Side-chain preferences of a nanobody modelled against a Loigolactobacillus aromatic compound catabolic protein

The target, an aromatic compound catabolic protein from Loigolactobacillus or possibly one domain of it, has the sequence MNLIEFLGIETVKQTAEQVVLRLPVTDQLKQPFGLVHGGINAVLAETAASLGANESARAWHKIAVGVDLEVHHLRAVQAGVLEATATPIHAGKTVQAWQVELTETTKQVVTASATVTLLLQKQARV

The starting binder, a nanobody of 119 residues, has the sequence EVQLVESGGGVVQPGGSLRLSCAASGSIADTFLMAWYRQAPGKQRELVALIFSSGRIFSADSVKGRFTISRVNAKDTVYLQMNSLRPEDTALYYCYMDELVDGRTVPYWGQGTLVTVSS

In silico complex, binder last:
Amino acid sequence: MNLIEFLGIETVKQTAEQVVLRLPVTDQLKQPFGLVHGGINAVLAETAASLGANESARAWHKIAVGVDLEVHHLRAVQAGVLEATATPIHAGKTVQAWQVELTETTKQVVTASATVTLLLQKQARV
Amino acid sequence: EVQLVESGGGVVQPGGSLRLSCAASGSIADTFLMAWYRQAPGKQRELVALIFSSGRIFSADSVKGRFTISRVNAKDTVYLQMNSLRPEDTALYYCYMDELVDGRTVPYWGQGTLVTVSS
């Protein structure tokens, strides 16, 4: 069971132009005070951007590897459904940058914002 | 305008069973997530079970093995089969559905159906 399956992340849309992930808030995502752990925002942002970057990287026989992640945690979350929407800022053949907006969908509020930088590398083994 | 219509709640003895159902009263273009939540008096609303459009299911640990969520093929209808009911399952049960519209989630909530488990 990989991390995505373990956390319960569902991919709703996955293209080179947009990735949408959803994650129902469950107790396993919460820190000791009952709020969703801020690291969950980081996992969602990294995952969404990586999936998006890999959509175009495949055409160039490359894989996208995250090299920088910056997350601004804007609102605490206790319940509902988290959604990460990733869109490219720059989708180059060597470097990509993606913007990720995180929302809690049952209240439709922005909860975090992130930027992910990825390097596209040739696949070491096929 | 679109309302979720819940049914199947009621009073039942411990160990009994109930089946909740929920359907959209109007049209929801693309339903991606369907779920049941519950809220006991004085407690926070909690996820009971959900099903994604992919068919992947999640259930809370407190109901695993007792409750089963299901959906009707590509329709806006979701069920919760509740078996081996316990007094702590007493709560107002809410139906939740959403759709993805132009890259955004649009949530829908039911008004709730009461389940009471008592002798």

Residues are numbered sequentially along each chain, without an antibody numbering scheme. The site lies largely on the target's strands, which contribute E10, V12, K13, Q18, V20, R22, P24, V81 and E83. It extends to the loop residues G8, I9, T26, G80, T105, T106 and K107 and the helical residues E5 and D27. All structures and binding effects described here are predictions from computer-generated interfaces, and none has been measured. Each design is made from, and compared with, the best one so far, called the template. The first template is the starting nanobody, which has no reliable modelled placement on the target.

The first design carries L33M in CDR1, and its predicted effect on binding is strongly favorable. The nanobody now takes up a defined position, with M33 lying against R22 and V81 of the target. Methionine is about as large as leucine but unbranched and more flexible, which may help it fit between a valine and the aliphatic stem of an arginine. With no dependable starting complex for comparison, that explanation is tentative. L33M enters the template.

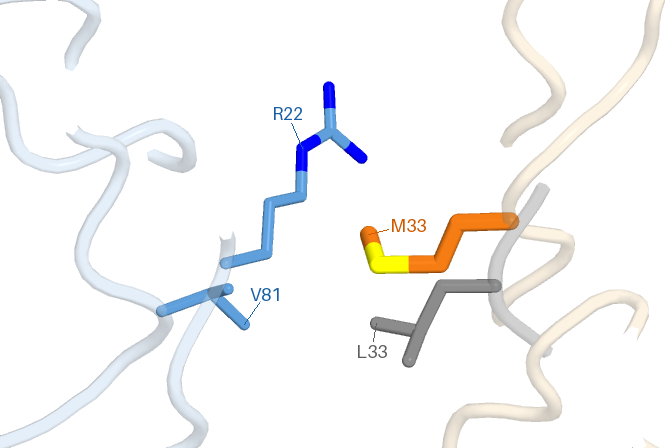
L33M beside target R22 and V81, with the old side chain gray, the new one orange and target residues blue, as in all close-ups. The close-ups each come from a single predicted structure, whose polar contacts are dashed; some don't hold up in repeat predictions, and the text doesn't count them.

With F32Y in CDR1 and L100Y in CDR3, the binder is expected to bind less tightly. Position 32 rests on the target's V12 with either ring. At position 100, the leucine lies against target K13, whereas the tyrosine only grazes K13, Q18 and V20. The backbone of binder G103 also loses its hydrogen bond to Q18. CDR3 appears less well seated, but this design alone cannot show which substitution is responsible. Neither is kept.

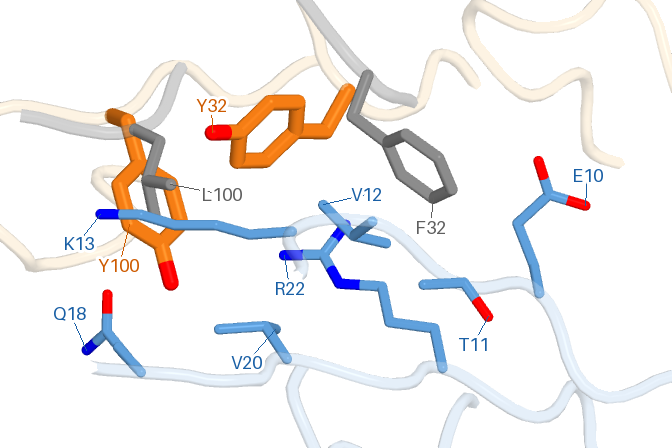
F32Y and L100Y with target E10, T11, V12, K13, Q18, V20 and R22.

Here T31N in CDR1 and P107G in CDR3 are examined together. Predicted binding to the target is enhanced by the pair. Position 31 makes no persistent contact as either threonine or asparagine, and replacing the binder's P107 with glycine reduces its packing on target Q108 to a glancing touch. The contacts therefore do not explain the gain. Glycine might let CDR3 relax where proline constrains it, although the two effects cannot be separated. Both substitutions join the template.

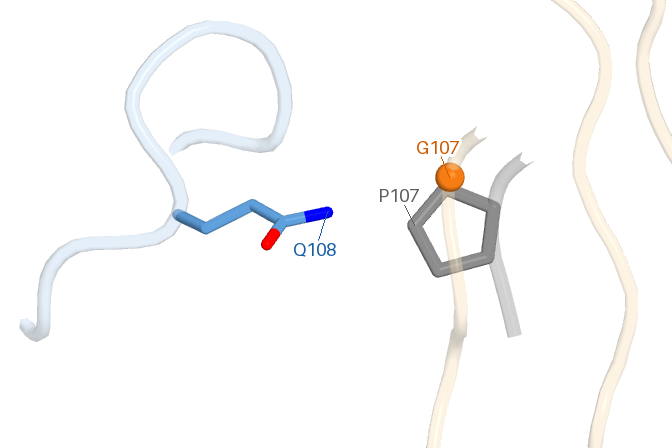
P107G next to target Q108.

The modelled grip of the R56W variant loosens sharply. In the template, this CDR2 arginine forms a salt bridge with the target's E10, lies against G8 and donates a hydrogen bond to the G8 backbone. The tryptophan variant has no convincing bound position. An indole offers ample surface but neither the charge nor the flexible reach of arginine, which probably matter beside a carboxylate and an exposed backbone. R56 stays.

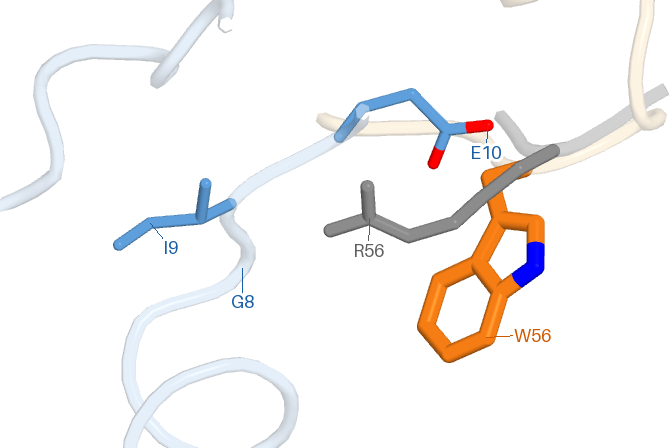
R56W with target G8, I9 and E10.

Our model suggests that Y96T, at the base of CDR3, enhances recognition of the target. The tyrosine only brushes the target's R22 and T105, and the threonine makes no lasting contact. The gains appear further along the loop, where binder L100 now packs against target V12 and binder T105 against target E83, while binder W109 loses its contact with target T106. Removing a bulky, little-used ring may allow CDR3 to settle more closely onto the strands. Y96T is carried forward.

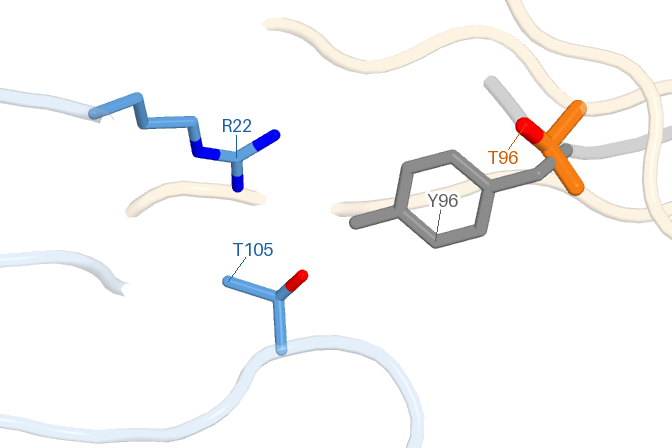
Y96T with target R22 and T105.

For F32Y on its own, the predicted effect is strongly unfavorable. The tyrosine retains the phenylalanine's packing on target V12 and R22 and adds hydrogen bonds to R22 and E83. The binder's M33 and D98 also gain packing on R22, and its L100 on V20. However, L100 leaves V12 and binder T105 no longer packs on E83, undoing the contacts that arrived with Y96T. The hydroxyl may be accommodated only by displacing CDR3, so that added hydrogen bonds accompany a poorer interface overall. The template keeps F32.

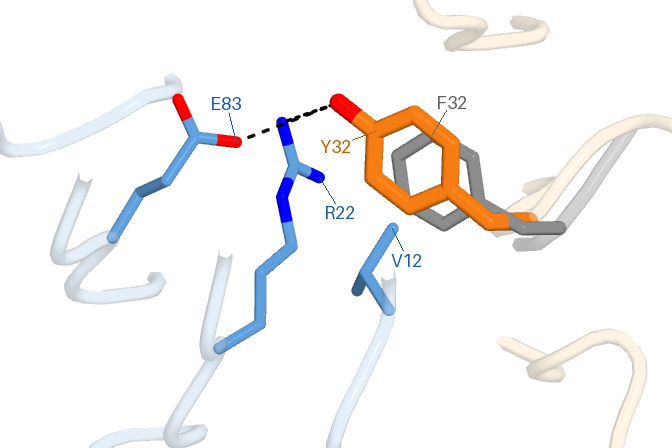
F32Y with target V12, R22 and E83.

With F58I in CDR2, the binder is expected to bind much less tightly. The phenylalanine covers the target's G8 and P24, and with isoleucine the complex can no longer be modelled with confidence. Glycine and proline present shallow surfaces that suit a flat ring. A shorter, β-branched side chain probably cannot cover them in the same way, despite being hydrophobic. The substitution is discarded.

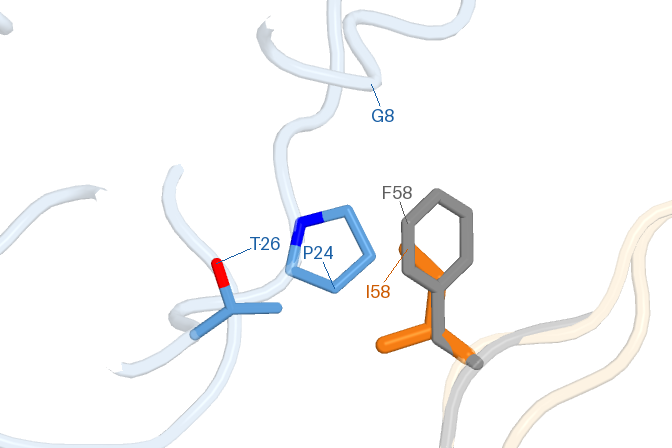
F58I, laid onto the template's pose, with target G8, P24 and T26.

Here L100Y is examined alone. Predicted binding is essentially unaffected by it. Like the leucine, the tyrosine lies on target V12 and K13, and it also reaches Q18, adding packing and a hydrogen bond. That bond may be worth little if it merely replaces bonds to water. Taken with the result for F32Y alone, this points to position 32 as the likelier cause of the earlier double-tyrosine loss, although the template has since changed. L100 is retained.

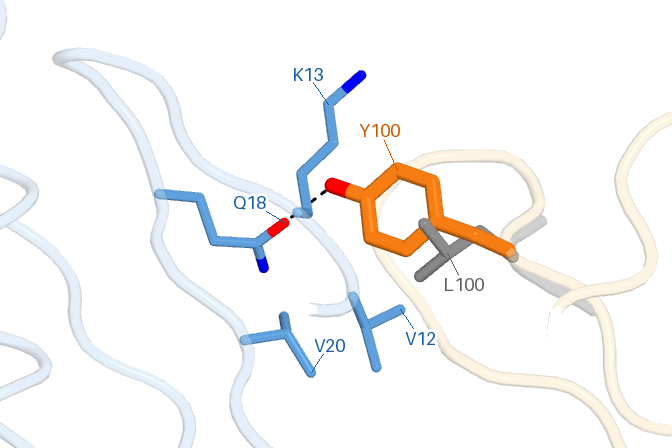
L100Y with target V12, K13, Q18 and V20.

In the F52R variant, the computed grip on the target loosens greatly. F52 of CDR2 sits against the target's E10, R22 and P24, and no well-defined complex emerges once it is replaced. Arginine could in principle pair with E10, but it would also bring a positive charge up to R22 and remove a ring that appears to bridge these residues. The template is unchanged.

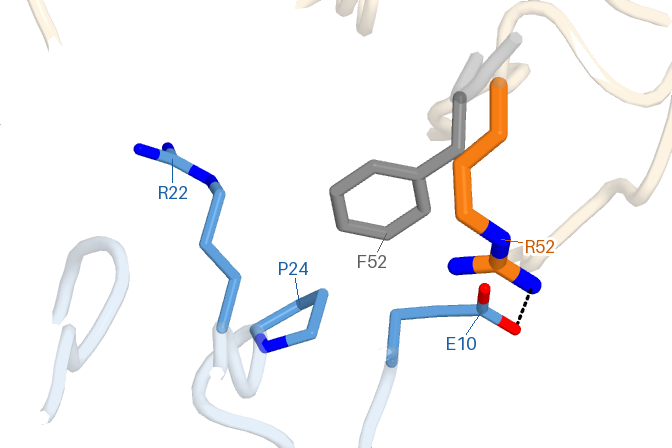
F52R with target E10, R22 and P24.

Our model suggests that F52H in CDR2, combined with D98Y in CDR3, severely hinders recognition of the target. The variant lacks a reliable placement. Histidine puts a smaller, more polar ring where F52 meets target E10, R22 and P24, while tyrosine removes the charge with which D98 forms a salt bridge to R22. Both substitutions alter partners of the same target arginine, and either could account for the loss. Neither is adopted.

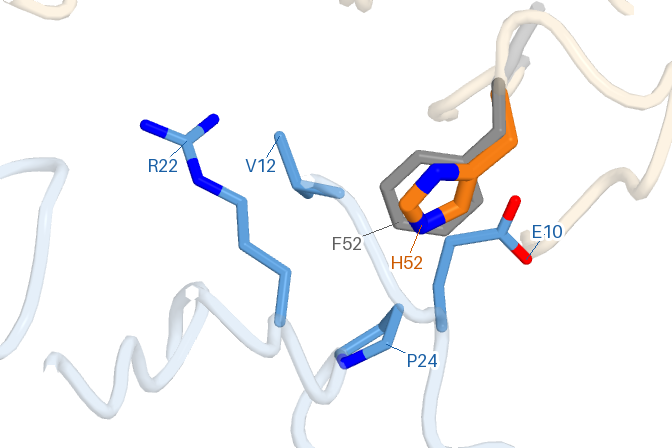
F52H, laid onto the template's pose, with target E10, V12, R22 and P24.

The predicted effect of pairing F32N with F52W is strongly unfavorable. In the template, F32 contacts target V12 and R22, and F52 contacts E10, R22 and P24. After substitution, the nanobody's position on the target is uncertain. Asparagine gives up a nonpolar ring and tryptophan may be too large for its place, but their contributions are not resolved. Both phenylalanines remain.

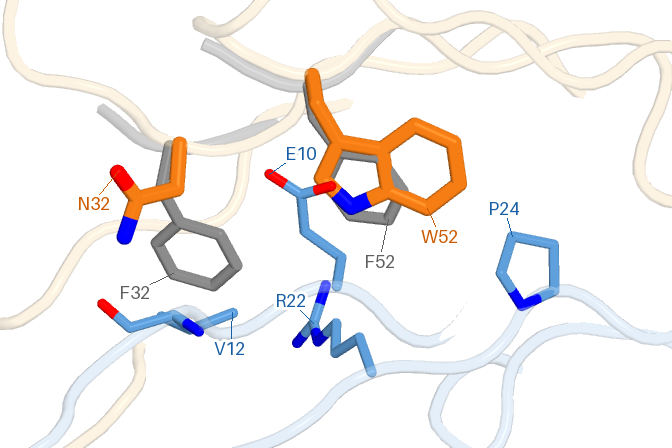
F52W and F32N, laid onto the template's pose, with target E10, V12, R22 and P24.

With L100F, the binder is expected to bind about as tightly as the template. The phenylalanine preserves the leucine's contacts with target V12 and K13 and extends to V20, while binder W109 regains target T106. As with tyrosine, the extra contact brings no clear benefit. Position 100 seems to have room for different large side chains, provided they cover V12 and the stem of K13. The template keeps its leucine.

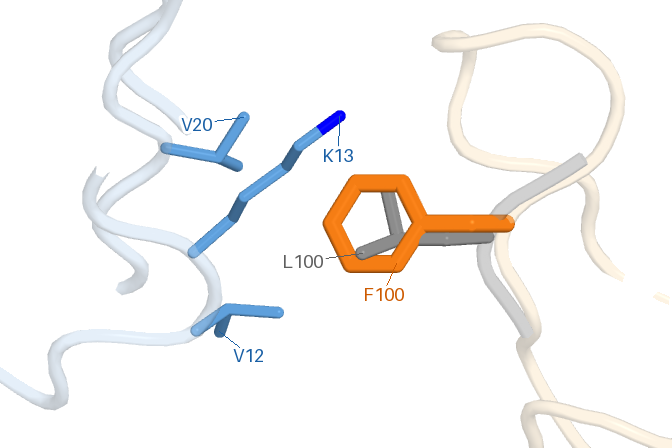
L100F with target V12, K13 and V20.

Here S54D in CDR2 and G103I in CDR3 are examined together. Predicted binding is greatly diminished by them. In the template, S54 donates a hydrogen bond to target E10 and the G103 backbone bonds to target Q18, whereas the variant has no credible bound arrangement. Aspartate would set a negative charge beside E10, and isoleucine could crowd the loop or forbid a conformation open to glycine. Either explanation is plausible, and both substitutions are dropped.

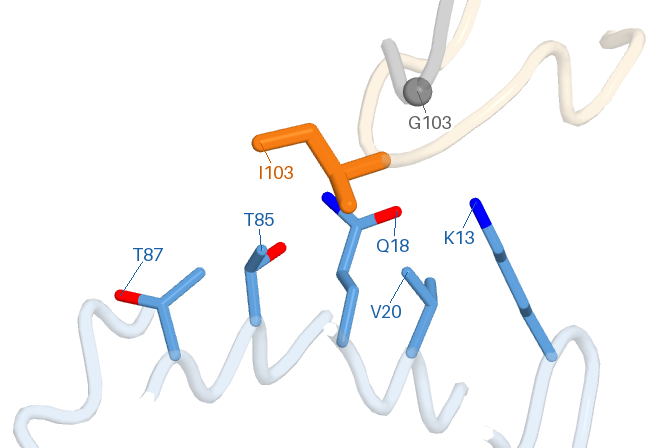
G103I, laid onto the template's pose, with target K13, Q18, V20, T85 and T87.

The modelled grip of the F58W variant neither tightens nor loosens appreciably. Tryptophan keeps the packing on target P24, gives up that on G8 and gains a hydrogen bond to the backbone of V25. The exchange appears roughly even. Set beside the isoleucine result, it suggests that position 58 needs an aromatic face on P24 but has some latitude in ring size. F58 is retained.

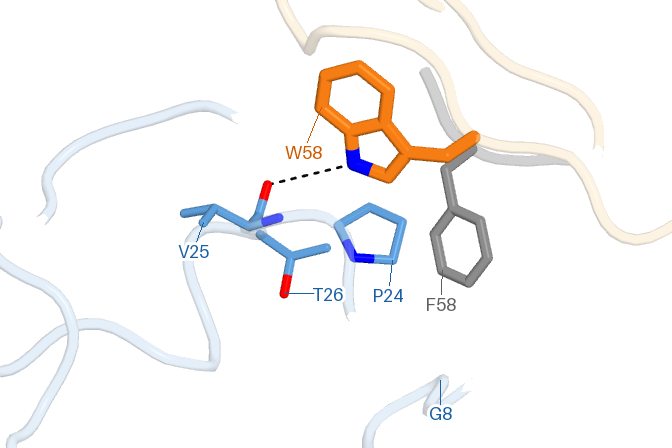
F58W with target G8, P24, V25 and T26.

Our model suggests that F52I strongly hinders recognition of the target. The ring that lies against target E10, R22 and P24 is gone, and the nanobody no longer docks convincingly. Since isoleucine is uncharged, repulsion from R22 cannot be a general explanation for the losses at this position. The size and flatness of phenylalanine more probably matter, and it stays in the template.

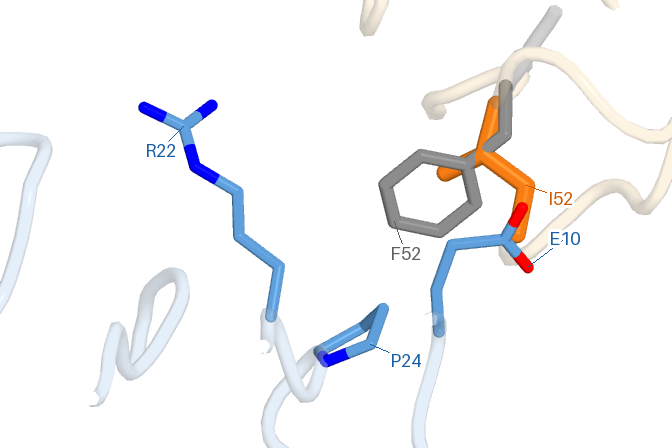
F52I, laid onto the template's pose, with target E10, R22 and P24.

For T105L in the binder's CDR3, the predicted effect is strongly unfavorable. The threonine both packs against target E83 and forms a hydrogen bond with it, while the leucine variant yields no trustworthy complex. Leucine removes the hydroxyl and places a larger nonpolar group beside a carboxylate, so lost bonding and crowding may both contribute. The substitution is not kept.

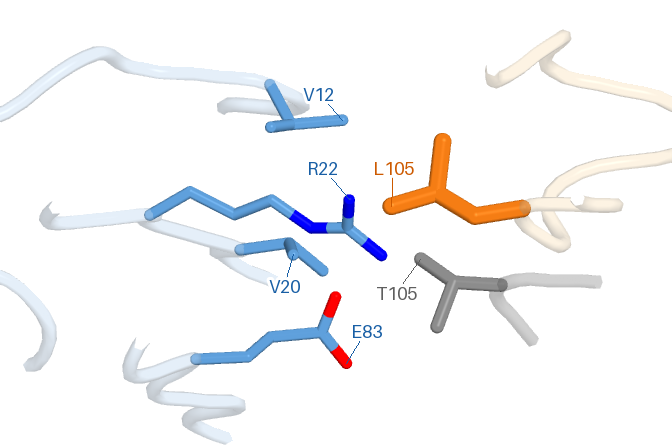
Binder T105L with target V12, V20, R22 and E83.

The best design overall is the template established by Y96T, which also carries T31N, L33M and P107G. It has a confidently modelled interface and is predicted to bind far better than the starting nanobody. Its sequence is EVQLVESGGGVVQPGGSLRLSCAASGSIADNFMMAWYRQAPGKQRELVALIFSSGRIFSADSVKGRFTISRVNAKDTVYLQMNSLRPEDTALYYCTMDELVDGRTVGYWGQGTLVTVSS

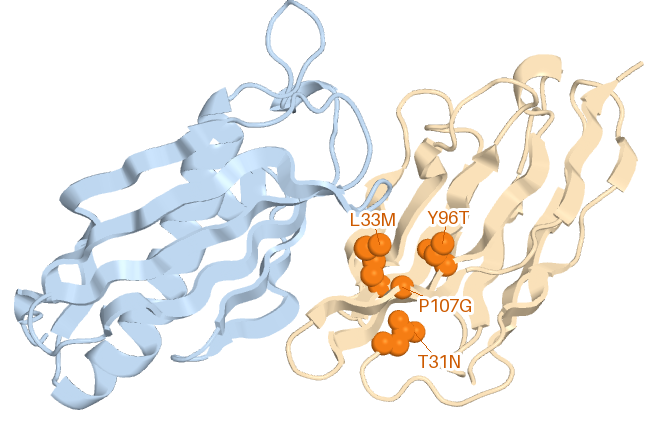
The final complex, with the target pale blue, the binder pale orange and the side chains that differ from the start shown as orange spheres.

None of the retained substitutions, even M33, is among the steady contacts of the final interface, so they probably help by positioning residues already present. Those include binder L50 on target P24 and framework Y37 on target T106. Framework D61 lies against the like-charged target D27, a possible liability that remains untested.

The predictions favor a binder that lays aromatic rings across the target's strands and meets the nearby charges with complementary groups. Phenylalanine is preferred at binder position 32, over V12 and R22, and at 52, over E10, R22 and P24. Position 58 accepts phenylalanine or tryptophan on P24, and position 100 accepts leucine, phenylalanine or tyrosine on V12 and K13. Among polar contacts, the models support binder R56 against E10 and the small hydroxyl-bearing T105 against E83. They also pair S54 with E10, D98 with R22 and the G103 backbone with Q18, although these binder positions are varied only in combination. Away from the steady contacts, they favor methionine at 33, threonine over tyrosine at 96, and N31 together with G107. They weigh against adding a hydroxyl at 32, removing the ring at 52 or 58, and replacing R56 or T105 with a bulky nonpolar side chain.